How does an antibody grip a patch where greasy side chains, charged groups and bare backbone lie side by side? It has to cover the nonpolar surface while giving buried polar groups something in exchange for the water they lose. That is the problem posed by the loops and strands of this site on the GOLD domain of C34C12.6, a CRAL-TRIO domain-containing protein from Caenorhabditis elegans. Every structure and outcome here is a computed prediction, with no measurement behind it.

The target's sequence is: PKSSHKDVSPAEKFVFKIQVPNGKKLLWDFTASGELQFAIFRGNNRNDLVFPSLHLITNKLNEEGSLDNVSDSEISFEFQNLSGYFTLKLEYTVAI

The starting binder is an antibody Fv: VH: QVQLVQSGAEVKKPGASVKVSCKASGYTFSKSFIHWVRQAPGQGLEWMGRIITFVGITKYAPRLQDRVTMTRDTSTSTVYMELSSLRSEDTAVYYCARNFSNEEEYWGQGTTVTVSS VL: DVVMTQSPLSLPVTLGQPASISCKSSQSYVHADGKTYLNWFQQRPGQSPRRLIYEVSNRDSGVPDRFSGSGSGTDFTLKISRVEAEDVGVYYCMQVTLLQITFGQGTRLEIK

Binder residues are marked VH or VL, and numbering runs sequentially along each chain instead of following an antibody scheme. Each trial makes a mutation in the template, the best design so far, and is judged against it.

VH I57, in CDR-H2, rests against target Q37, H55 and L82. Does VH I57M help or harm? It harms predicted binding severely, and the starting design remains the template. The methionine cannot be placed with confidence, so no new contacts explain the loss. Perhaps a flexible chain fills this spot less well than a stiff, branched one.

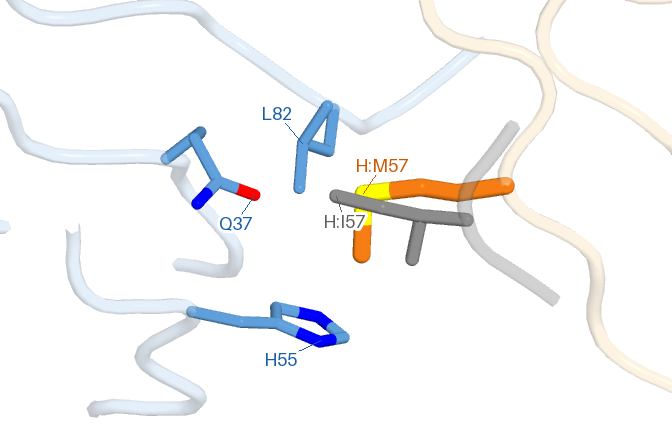
VH I57M beside target Q37, H55 and L82, with the old side chain gray, the new one orange and the target's residues blue. Throughout, dashed lines are the polar contacts of just the one model drawn; only those that persist from model to model count as bonds in the text.

VH K31, in CDR-H1, forms a salt bridge with target E12. Should we worry that VH K31Y might wreck binding? Yes, binding is predicted to become far worse, so the lysine stays. The tyrosine's position is uncertain, but a neutral ring cannot replace a positive charge, and losing the ion pair is a plausible cause.

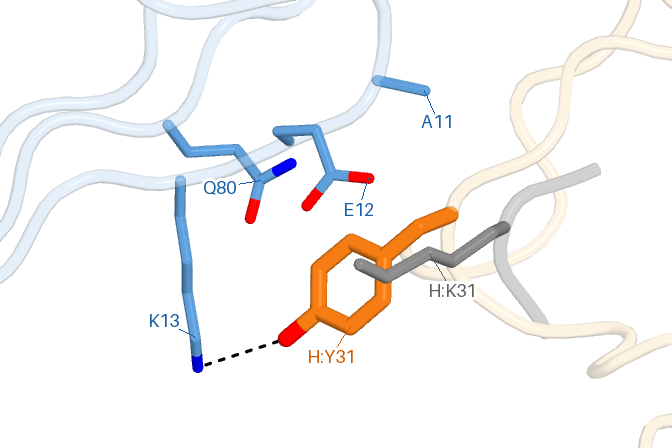
VH K31Y with target A11, E12, K13 and Q80.

Return to VH I57 and its neighbours, target Q37, H55 and L82. If we introduce VH I57Y, does binding go down? No, it holds about steady in the prediction, and the template is unchanged. Tyrosine keeps those neighbours and adds a hydrogen bond to target Q37. Elsewhere, VH H35 meets target Y85 while VL L98 leaves target G34 and I57, among other shifts, so gains may offset losses. Since this large ring fits, size alone is unlikely to explain methionine's result.

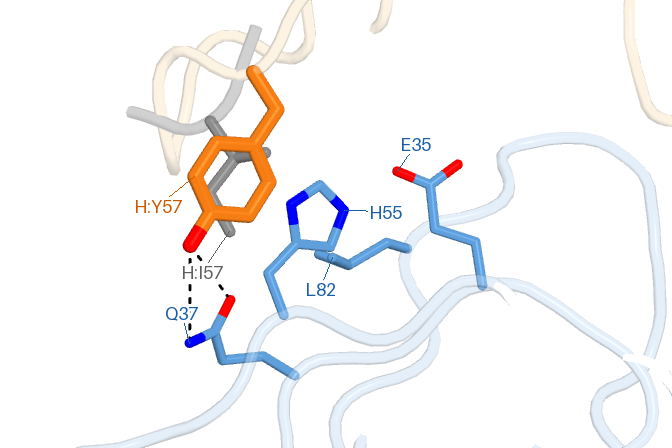
VH I57Y with target E35, Q37, H55 and L82.

VH R50, in CDR-H2, pairs its charge with target E35. Is VH R50Y a help or a harm? A harm, by prediction, and the arginine is kept. No reliable placement emerges for the tyrosine, though the missing salt bridge is a reasonable suspect.

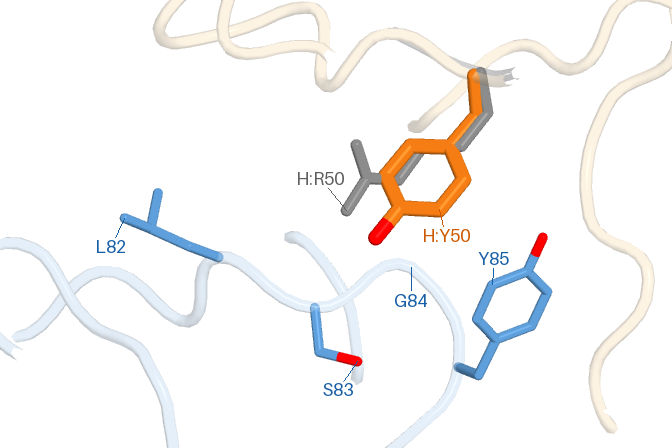
VH R50Y with target L82, S83, G84 and Y85, the old binder laid onto the new pose.

VH F100, in CDR-H3, lies against target P10 and A11. Is there reason to fear VH F100W? No, it is expected to enhance binding, and it joins the template. Tryptophan keeps target A11 and trades P10 for G84, while VL H31 gains a hydrogen bond to the backbone of target T87. Alanine and glycine leave the main chain accessible, which may suit a broad, flat indole.

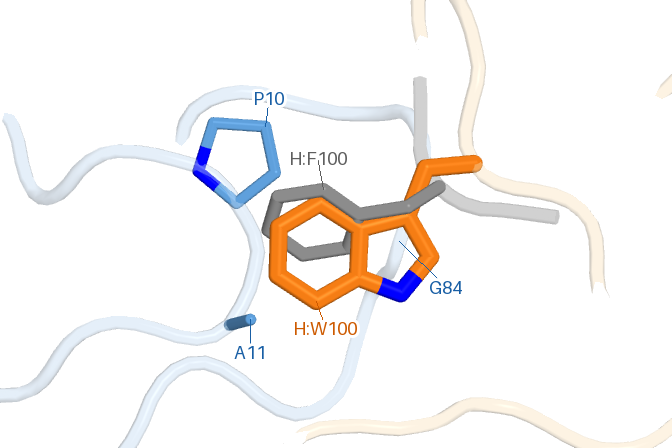
VH F100W with target P10, A11 and G84.

VL Y29, in CDR-L1, leans on target F86. If we remove its hydroxyl with VL Y29F, does binding fall? Yes, predicted binding drops, and the tyrosine stays. The ring still meets target F86, so the local contact does not explain the result. Farther off, VH W100 moves from target A11 and G84 to Y85, and VH I57 loses target Q37. The hydroxyl may influence how the whole Fv sits.

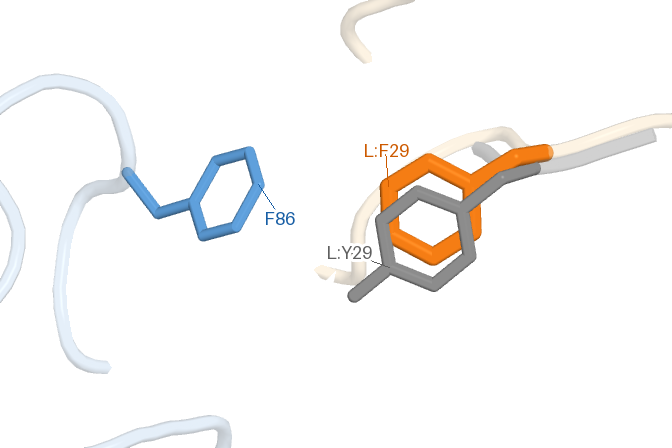
VL Y29F with target F86.

VH S101, in CDR-H3, shares a backbone-to-backbone hydrogen bond with target G84. Does VH S101P help or harm? It helps greatly in the prediction, and the proline is carried forward. The hydrogen bond disappears, and the new ring nestles against target P10 and A11. VH K59 gains contact with target I57, while VH F54 loses target A11 and VH W100 loses target G84. Proline probably offers a good nonpolar fit, and by restricting the backbone it may lower the cost of ordering the loop.

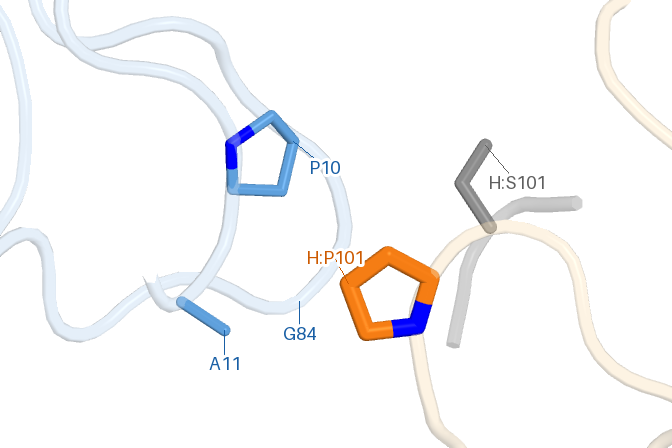
VH S101P with target P10, A11 and G84, the old binder laid onto the new pose.

In this template, VH R50 still forms its salt bridge with target E35. Should VH R50Y worry us here? Yes, binding is again predicted to worsen, and arginine remains. Tyrosine only grazes target E35 and L82, VH I57 loses target Q37 and H55, and VH K59 loses target I57. The same setback in two backgrounds suggests that this ion pair helps hold CDR-H2 against the target.

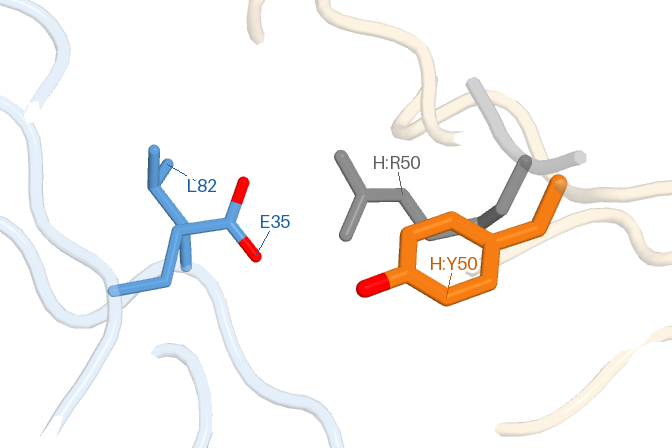
VH R50Y with target E35 and L82.

VL H31, in CDR-L1, sits against target F86. If we shrink it with VL H31S, does binding go down? No, computed binding is about level, and the template keeps histidine. Serine still reaches target F86, although VH K59 slips off target I57. A ring seems unnecessary at this position.

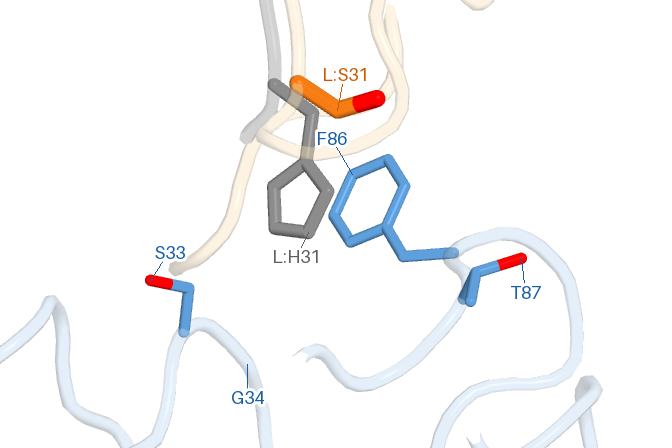
VL H31S with target S33, G34, F86 and T87.

VL L99, in CDR-L3, only brushes target I57. Does VL L99I help or hurt? Neither, really, as far as the prediction goes, so leucine stays. Isoleucine makes the same glancing contact, and moving a branch point probably matters little so near the edge of the interface.

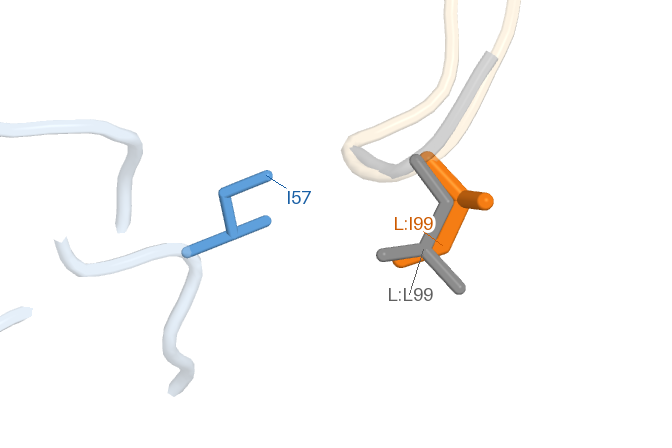
VL L99I with target I57.

VL T97, in the same loop, scarcely reaches target F86. Might VL T97M spoil binding? No, it seems to leave modelled binding alone, and it is not adopted. Methionine can pack well on aromatic rings, but here the contact stays marginal, so its extra length apparently goes unused.

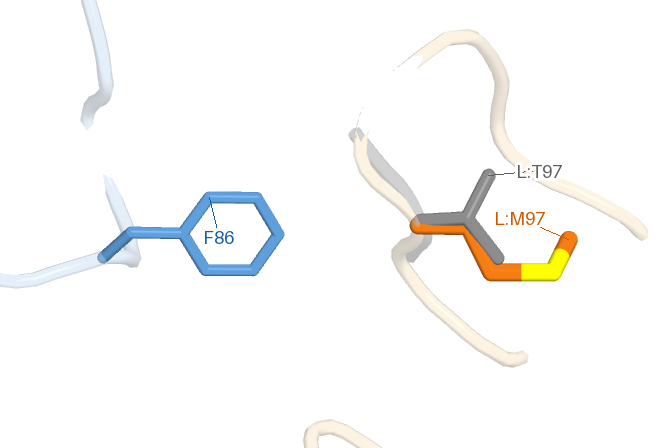
VL T97M with target F86.

VL D33, in CDR-L1, touches target T87 and hydrogen-bonds to its backbone. If we introduce VL D33H, does binding drop? Yes, it is predicted to drop steeply, and aspartate is retained. Histidine still touches target T87 and forms a hydrogen bond with it, but no longer to the backbone. VL H31 also comes against target T87, and VH K59 loses target I57. These modest shifts hardly account for so large a loss. The backbone bond may matter, as may the negative charge, with target K89 nearby.

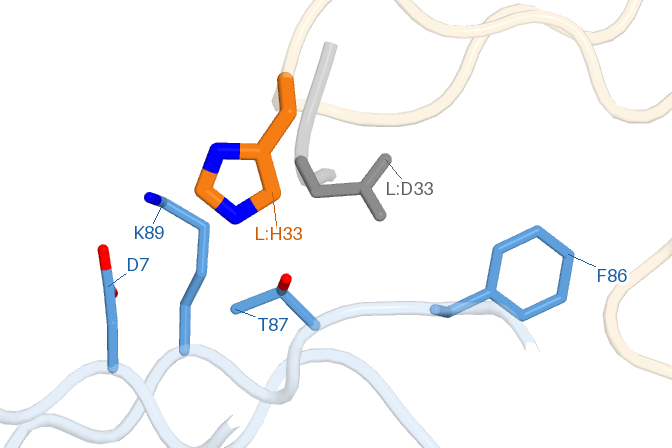
VL D33H with target D7, F86, T87 and K89.

Consider VL H31 again, resting on target F86. Does enlarging it with VL H31Y help or harm? Neither, by prediction, and the template stands. Tyrosine covers target G34, F86 and T87 and hydrogen-bonds to the backbones of target S33 and T87. However, VL D33 loses its hold on target T87, and VH K59 leaves target I57. The new contacts seem to replace old ones without adding anything overall.

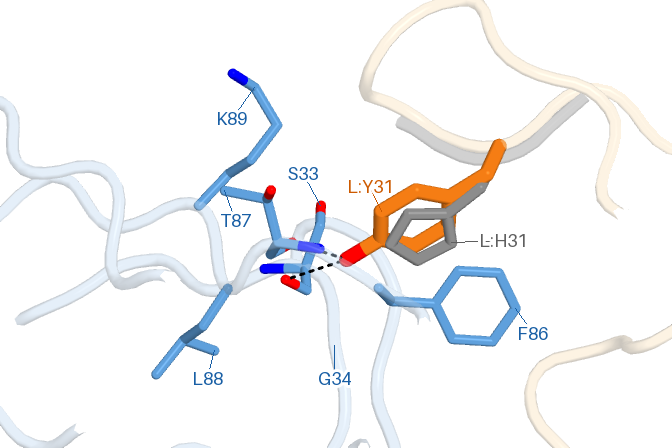
VL H31Y with target S33, G34, F86, T87, L88 and K89.

VH I52, in CDR-H2, presses on target L82. Should we be uneasy about trimming it with VH I52V? No, predicted binding improves slightly, and valine enters the template. It touches the same leucine, and the contacts offer no explanation for the gain. Possibly the shorter side chain, still branched and nonpolar, fits a little more easily.

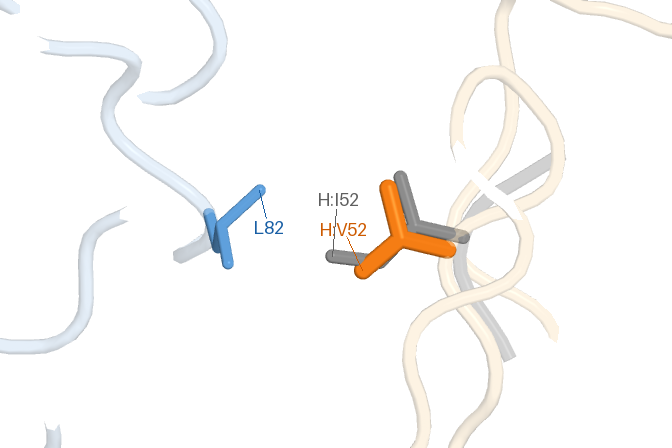
VH I52V with target L82.

VH K59, also in CDR-H2, lies along target E35 and I57 and forms a salt bridge with the glutamate. Does binding go down with VH K59Y? No, it is computed to stay about the same, and the template keeps lysine. Tyrosine retains target I57 but gives up the salt bridge. VH F54 regains target A11 and VL H31 bonds to the backbone of target S33, while CDR-L3 loses some contact with target Y85 and F86. This charge appears dispensable, perhaps because VH R50 still pairs with target E35.

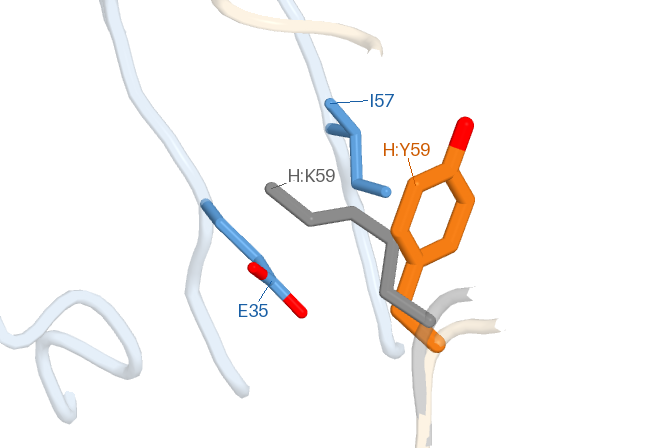
VH K59Y with target E35 and I57.

VL A32, in CDR-L1, tucks against target K89. Does VL A32Y help or harm? It harms predicted binding, so alanine stays. Tyrosine reaches target S33 and N59 instead, hydrogen-bonding to the latter, and VH P101 gains target G84. But VL Y29 leaves target F86, VL H31 loses its bond to the backbone of target T87, and VH V52 leaves target L82. The bulky ring probably makes room for itself by displacing useful contacts.

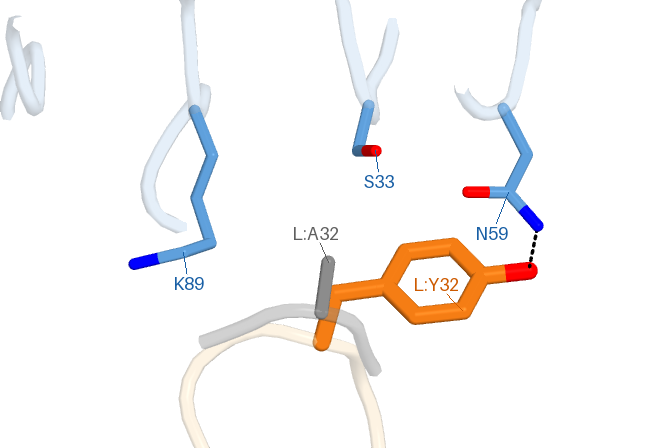
VL A32Y with target S33, N59 and K89.

The best design therefore carries VH F100W, VH S101P and VH I52V, with VL unchanged. It is predicted to bind far better than the start, and its interface is modelled with confidence.

Its sequence is: VH: QVQLVQSGAEVKKPGASVKVSCKASGYTFSKSFIHWVRQAPGQGLEWMGRIVTFVGITKYAPRLQDRVTMTRDTSTSTVYMELSSLRSEDTAVYYCARNWPNEEEYWGQGTTVTVSS VL: DVVMTQSPLSLPVTLGQPASISCKSSQSYVHADGKTYLNWFQQRPGQSPRRLIYEVSNRDSGVPDRFSGSGSGTDFTLKISRVEAEDVGVYYCMQVTLLQITFGQGTRLEIK

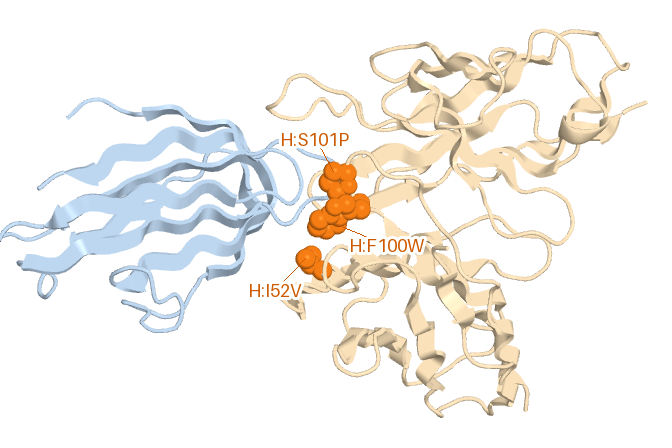
The whole final complex, with the target pale blue, the binder pale orange and the side chains that differ from the start as orange spheres.

What, then, does this target want from a binder? The predictions favor nonpolar rings from CDR-H3 over target P10 and A11, with proline at VH 101 giving the largest gain and tryptophan at VH 100 a clear one. Around target L82 they favor a compact, branched side chain at VH 52 and isoleucine or tyrosine at VH 57, alongside the ring of VH F33. Target Y85 and F86 are covered by aromatic and aliphatic side chains from VL Y29, Y37, V96, L98 and I101. Of that group only VL Y29 is tested, and it does better with its hydroxyl.

Among polar residues, the predictions favor arginine at VH 50 opposite target E35, and aspartate at VL 33 against the backbone of target T87. They also prefer lysine to tyrosine at VH 31, although its starting salt bridge with target E12 is not seen in the final interface. VH 59 and VL 31, 97 and 99 tolerate the replacements tried without benefiting from them.

The changes to avoid, on these predictions, are rings in place of the charges at VH 31, VH 50 and VL 33, methionine at VH 57, and bulk at VL 32. When a larger side chain makes new contacts, check what its neighbours have to give up.